The target was actin-depolymerizing factor 5 from Mesangiospermae.

Target sequence: MAMAYKMATEGMNVKEECQRWFMEMKWKKVHRFVVYKIDERSRAVLVDKVGGPGEGYEELVAALPTDDCRYAVFDFDFVTVDNCQKSKIFFIAWSPTASRIRAKILYATSKQGLRRVLDGVHYEVQATDSSEMGYDVIRGRAQ

Starting nanobody, numbered sequentially rather than by an antibody scheme: QVQLQESGGGLVQAGGSLRLSCAASGNVDEINSMGWYRQAPGKEREFVAAIDNVGLTLYADSVKGRFTISRDNAKNTVYLQMNSLKPEDTAVYYCASSGSKYWGQGTQVTVSS

All structures and binding changes here were predicted by computer, and none was measured at the bench.

The first candidate combined Gly35Tyr in the binder's CDR1 with Ala96Trp in CDR3, and it was predicted to be severely damaging. Both original residues just grazed the target's Trp27. The variant could not be placed reliably on the target, so its contacts were unknown. Large aromatic rings may have filled the space that the tryptophan needed, although either substitution could have been responsible. The starting nanobody remained the template, the design on which the next candidate was built.

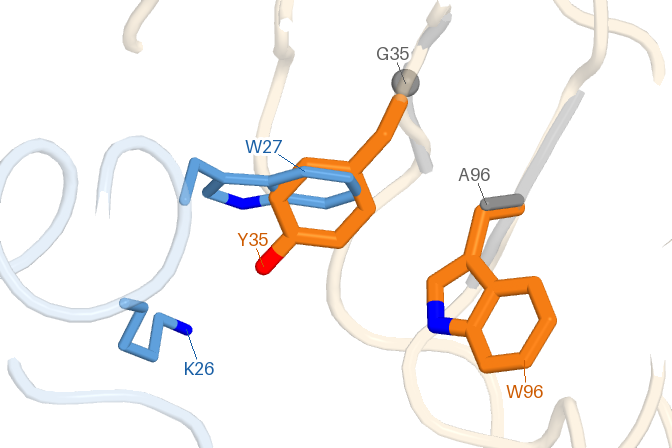
Gly35Tyr and Ala96Trp are laid onto the earlier pose, with old side chains in gray, new ones in orange, and target Lys26 and Trp27 in blue. The close-ups each come from a single predicted structure, whose polar contacts are dashed; the discussion ignores those that don't recur across predictions.

Leu56Phe, in CDR2, was predicted to be tolerated. The leucine had rested against Glu16, Gln19 and Arg20 on a target helix, whereas the phenylalanine lay against Arg20 and Met23. Elsewhere, binder Ala96 gained packing with target Trp27. The ring seemed to exchange one patch of helix for a comparable one, and the template was unchanged.

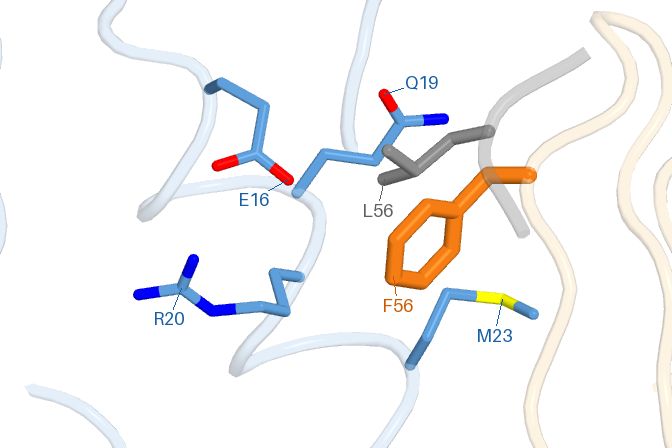
Leu56Phe is shown with target Glu16, Gln19, Arg20 and Met23.

Met34Leu, in CDR1, came out level with the template and was not kept. Methionine and leucine both only brushed target Trp27, so this exchange of hydrophobic side chains probably mattered little to the interface. New packing between binder Ser98 and target Lys26 brought no evident benefit.

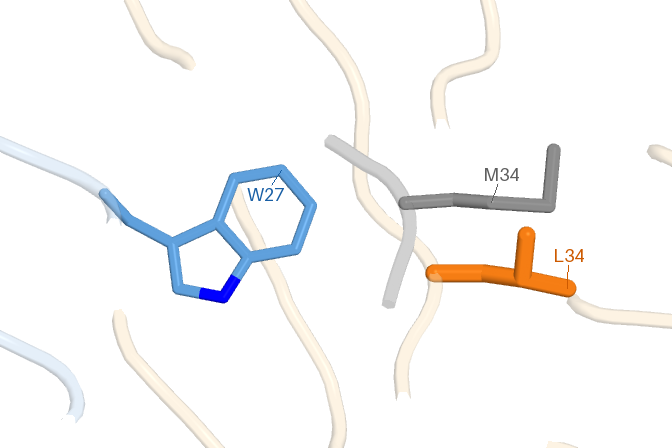
Met34Leu is shown beside target Trp27.

Pairing Asn32Ser in CDR1 with Ser98Thr in CDR3 left predicted binding about the same. Ser32 preserved the asparagine's packing against target Asp119 and added a hydrogen bond to it. Thr98 only skimmed target Lys26 and Trp27, where the serine had pressed against the tryptophan, while binder Ser33 gained contact with that residue. Gains and losses may have cancelled, and the pair was set aside.

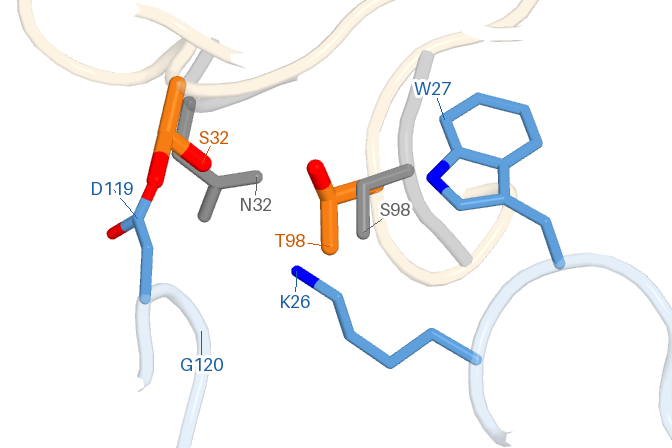
Asn32Ser and Ser98Thr appear with target Lys26, Trp27, Asp119 and Gly120.

Ile51Val in CDR2, together with Lys101Asn in CDR3, was favored by the calculation. Position 51 stayed in marginal contact with target Met23. Lys101 had lacked a steady partner, while Asn101 lightly touched target Ser87 and His122. The clearer changes lay elsewhere, as binder Ser33 settled against target Met23 and Trp27, and binder Ala96 against the same tryptophan. This suggested better seating around the helix, though neither substitution could be credited alone. Both entered the template.

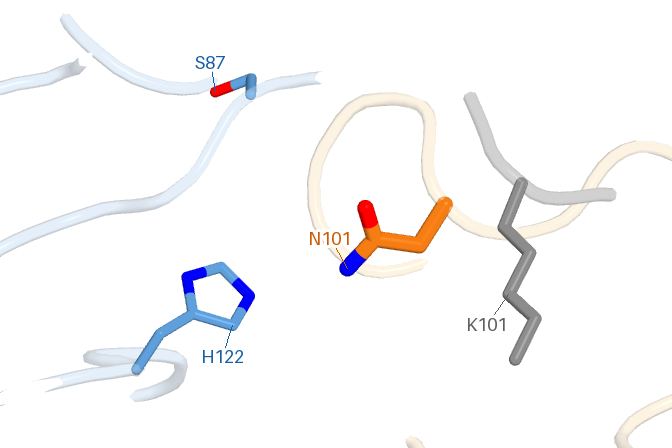
Lys101Asn is shown near target Ser87 and His122.

The candidate carrying Asn32Ser and the CDR2 substitution Asn53Arg was predicted to bind more tightly, and it became the template. Position 32 lay against target Asp119 before and after. Asn53 had hardly reached that loop residue, but the long, positively charged arginine formed a salt bridge with its carboxylate. Charge pairing was a plausible explanation, especially as Asn32Ser had appeared in a neutral candidate earlier, but the arginine was not tested alone.

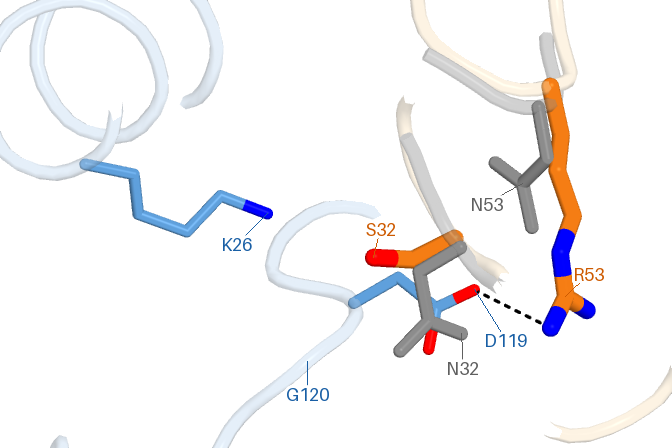
Asn32Ser and Asn53Arg appear with target Lys26, Asp119 and Gly120.

Tyr59Phe in CDR2 with Ala96Ile in CDR3 came out behind in the prediction and was dropped. Position 59 kept its hydrogen bond to target Lys28, which used the binder's backbone and needed no tyrosine hydroxyl. Ile96 still met target Trp27, and binder Ser98 gained packing there too. The contacts therefore did not explain the decline. The branched isoleucine may have fitted awkwardly, or the missing hydroxyl may have mattered within the nanobody.

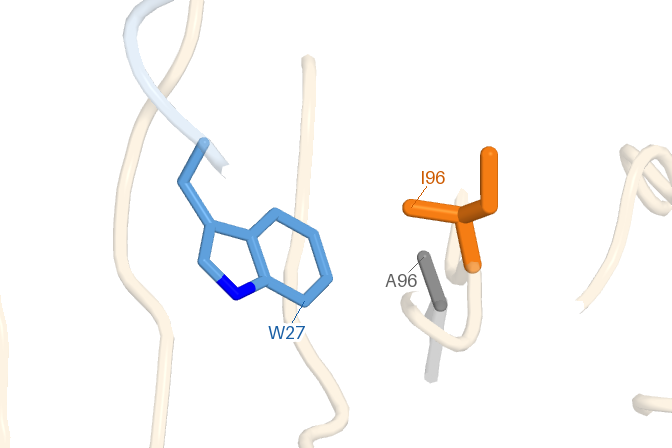
Ala96Ile is shown beside target Trp27.

Arg53Lys and Leu56Tyr, both in CDR2, were together expected to leave affinity essentially unchanged. The salt bridge to target Asp119 gave way to a backbone hydrogen bond. Tyr56 retained the leucine's contacts with target Gln19, Arg20 and Met23, and also packed against and hydrogen-bonded to Glu16. Binder Gly99 gained a backbone hydrogen bond to target Lys29, while binder Thr57 lost its own to target Arg20. These trades may have balanced, and the template stood.

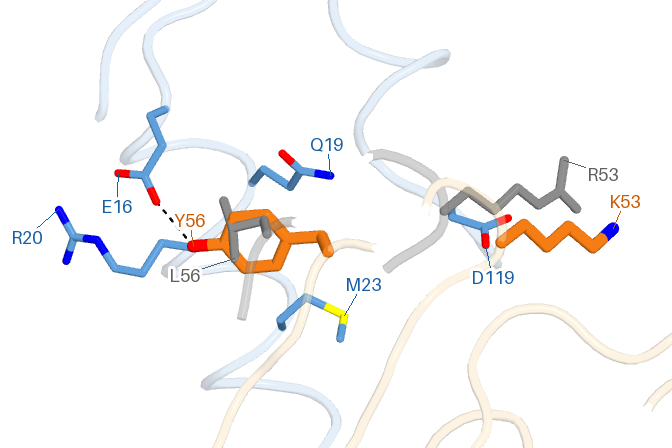
Leu56Tyr and Arg53Lys appear with target Glu16, Gln19, Arg20, Met23 and Asp119.

The calculation neither favored nor disfavored Gly99Asn in CDR3. Glycine had made only glancing contact with target Lys29, whereas asparagine lay against target Ser87 and Ile89. Binder Ser98 also gained packing with target Trp27. There was apparently room for a side chain here but little reward for it, so the glycine stayed.

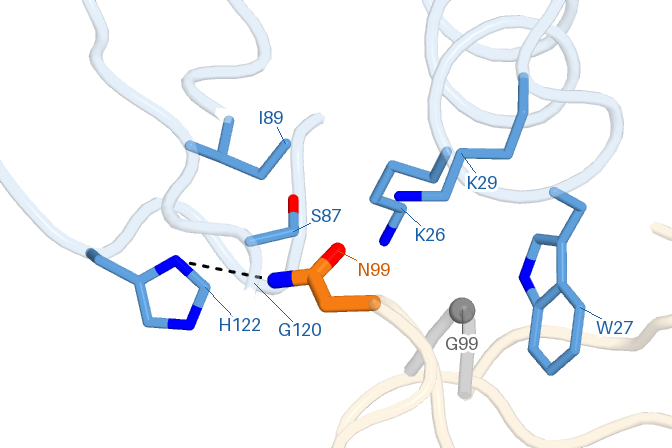
Gly99Asn is shown among target residues including Trp27, Lys29, Ser87 and Ile89.

Thr57Ala, in CDR2, was predicted to be tolerated but was not adopted. The threonine's backbone had hydrogen-bonded to target Arg20, and the alanine had no consistent contact with the target. Losing that bond at no clear cost suggested that it contributed little.

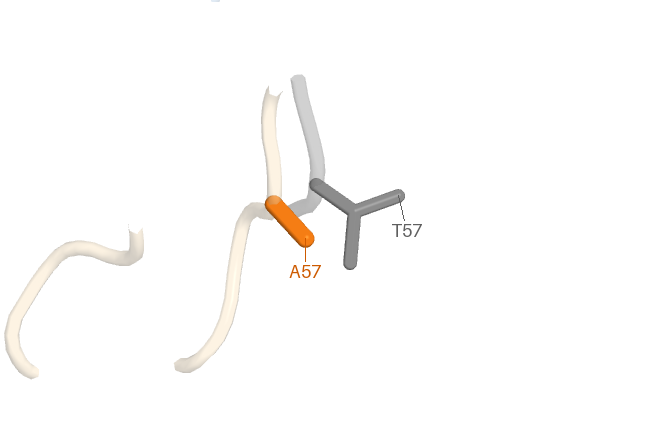
Thr57Ala is shown with no target residue close enough to be drawn.

Leu56Thr came out even with the template, which kept its leucine. The smaller, more polar threonine still touched target Gln19 and Met23 but no longer packed against Arg20. Hydrogen bonds from binder Asp52 to target Gln19 and from binder Thr57 to target Arg20 disappeared, while binder Ser98 gained contact with target Trp27. Together with the aromatic replacements, this marked position 56 as apparently permissive.

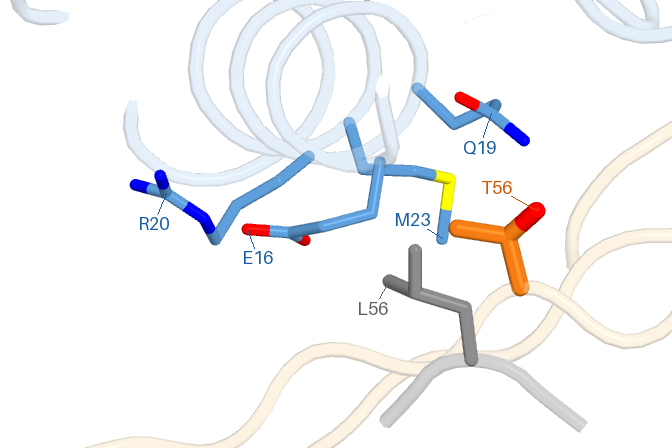
Leu56Thr is shown with target Glu16, Gln19, Arg20 and Met23.

On its own, Ser98Thr made no appreciable difference to predicted affinity. In this template the serine only grazed target Trp27, and threonine did the same while also brushing target Gly120. Its extra methyl group seemed to find nothing substantial to pack against, and serine was retained.

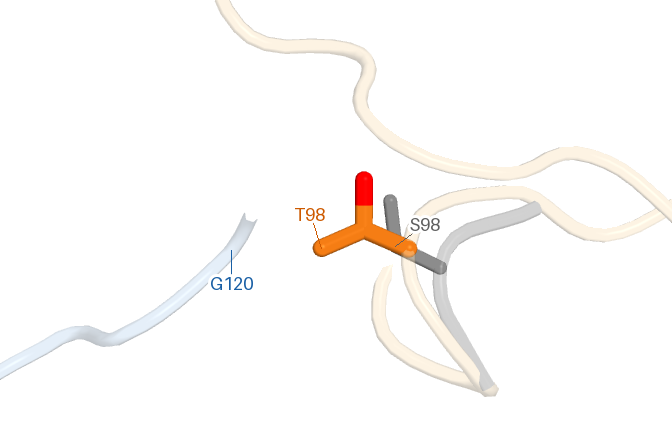
Ser98Thr is shown near target Gly120.

Ser98Asp combined with Gly99Asn was predicted to be tolerated, with no advantage. Where the original residues had scarcely met the target, Asp98 formed a salt bridge with target Lys26. Asn99 packed against target Lys26 and Ile89 and hydrogen-bonded to Lys29, Asp75 and Ser87. The richer contacts did not account for the flat result. One possibility was that polar groups must shed water to pair up, which can cost as much as the new bonds return. Neither substitution was carried forward.

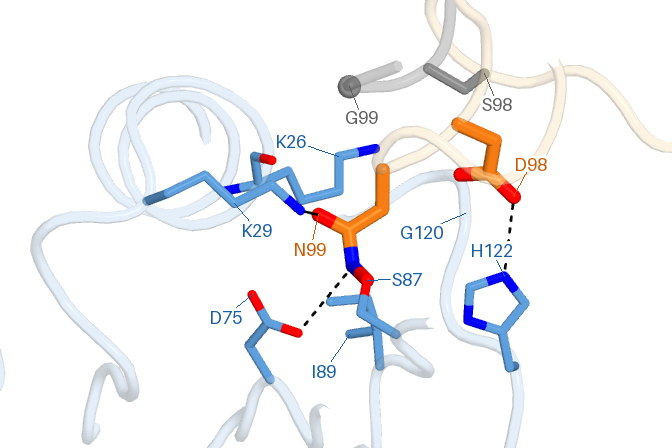
Gly99Asn and Ser98Asp appear among target residues including Lys26, Lys29, Asp75, Ser87 and Ile89.

Val54Leu, in CDR2, was expected to enhance affinity. Valine had made only slight contact with target Gln19, while the longer leucine reached Val117 on another target helix. Covering that nonpolar side chain with another was the likely source of the gain. Because the substitution was made alone, the improvement could be assigned to it, and Leu54 joined the template.

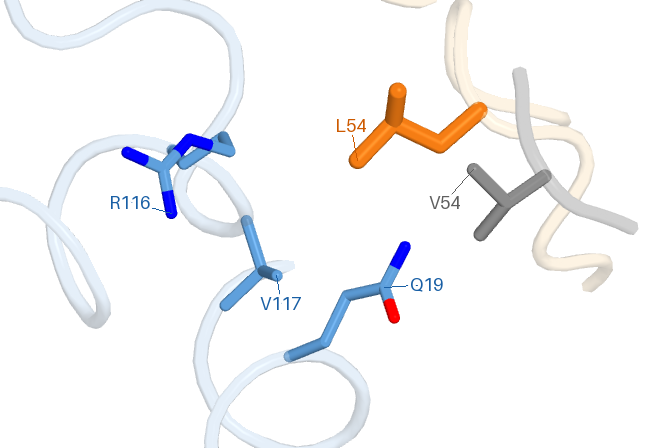
Val54Leu is shown with target Gln19, Arg116 and Val117.

Ser32Ala and Ser33Leu, neighbors in CDR1, were strongly disfavored by the calculation. Both serines had hydrogen-bonded to target Lys26, and Ser33 also to target Trp27. Those bonds vanished, although Ala32 still lay against target Asp119 and Leu33 against target Met23, Lys26 and Trp27. Nonpolar packing apparently could not replace hydroxyl groups beside the charged lysine, and leucine's bulk may have added strain. The blame could not be divided between the substitutions, and both serines stayed.

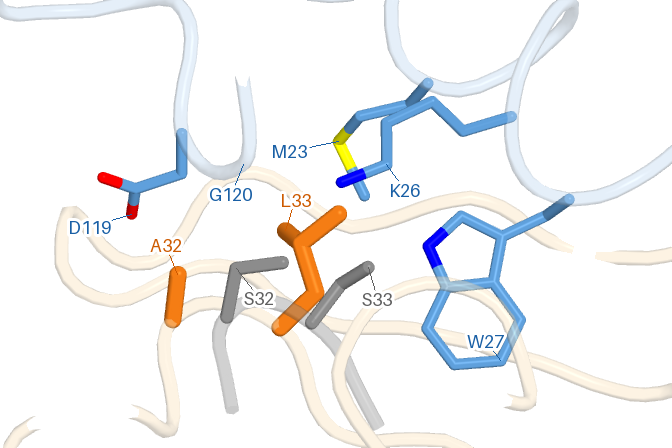
Ser33Leu and Ser32Ala appear with target Met23, Lys26, Trp27, Asp119 and Gly120.

With Ser33Gln alone, the nanobody was predicted to bind more weakly. Glutamine kept the packing against target Met23 and Trp27 and the hydrogen bond to the latter. It also pressed against target Lys26 and Asp119 and bonded to the Asp119 backbone, but the hydrogen bond to Lys26 was lost. Polarity alone thus seemed insufficient: as with leucine, a larger side chain may have spoiled a close fit beside the lysine. The template was retained.

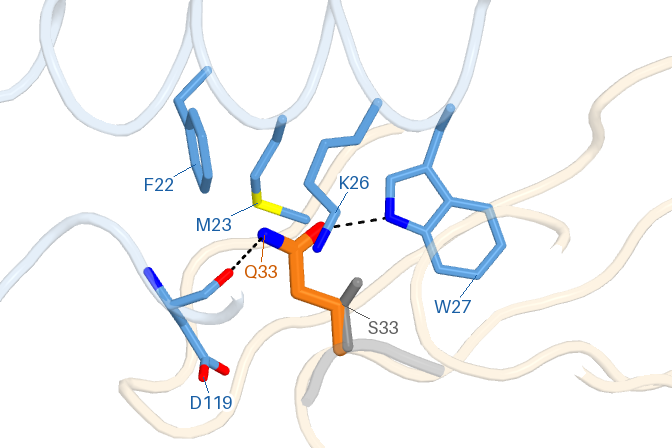
Ser33Gln is shown with target Phe22, Met23, Lys26, Trp27 and Asp119.

Leu58Arg in CDR2 with Ala96Pro in CDR3 came out far behind in the prediction and was discarded. Leu58 had lain across target Met23, Glu24 and Lys28, and Ala96 against target Trp27. No trustworthy arrangement of the complex emerged, so any explanation was tentative. Arginine could have disrupted hydrophobic packing and brought positive charge near target Lys28, while proline could have distorted the backbone at the base of CDR3.

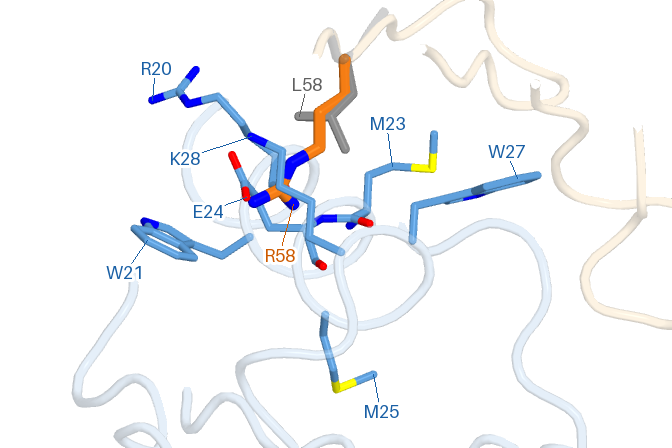
Leu58Arg is laid onto the earlier pose among target residues including Met23, Glu24, Trp27 and Lys28.

The best design overall was the template established by Val54Leu, which also carried Asn32Ser, Ile51Val, Asn53Arg and Lys101Asn. It came out far ahead of the starting nanobody in the prediction, and its interface was modelled with confidence.

Final sequence: QVQLQESGGGLVQAGGSLRLSCAASGNVDEISSMGWYRQAPGKEREFVAAVDRLGLTLYADSVKGRFTISRDNAKNTVYLQMNSLKPEDTAVYYCASSGSNYWGQGTQVTVSS

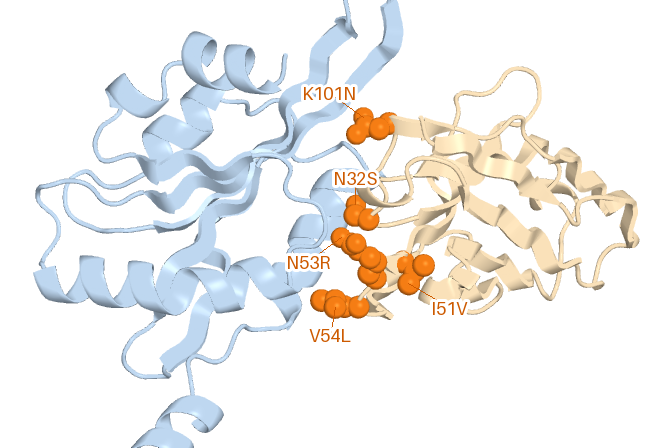
The whole final complex is shown with the target in pale blue, the binder in pale orange, and side chains that differ from the start as orange spheres.

Taken together, the predictions favored a binder that surrounded target Trp27 without crowding it. The binder's aromatic framework residues Tyr37 and Phe47 packed against it, along with the small Ser33, Ala50 and Ala96. Binder Asp52, Leu56 and Leu58 covered the adjoining helix surface. Positions 37, 47, 50 and 52 were never varied, so their importance was inferred from contacts alone.

Around this core, the calculation favored small hydroxyl-bearing residues at binder positions 32 and especially 33, beside target Lys26, and a hydrophobic side chain at 54 long enough to reach target Val117. Arginine at 53, facing target Asp119, and asparagine at 101, finally hydrogen-bonded to target Lys86 and Ser87, each belonged to a favored pair of substitutions. Binder positions 34, 56, 57, 98 and 99 accepted changes without predicted gain, even when contacts were added. The predictions argued against enlarging binder Ser33 and, on the evidence of paired substitutions only, against bulk at 35 or 96, proline at 96, and arginine in place of the hydrophobic Leu58.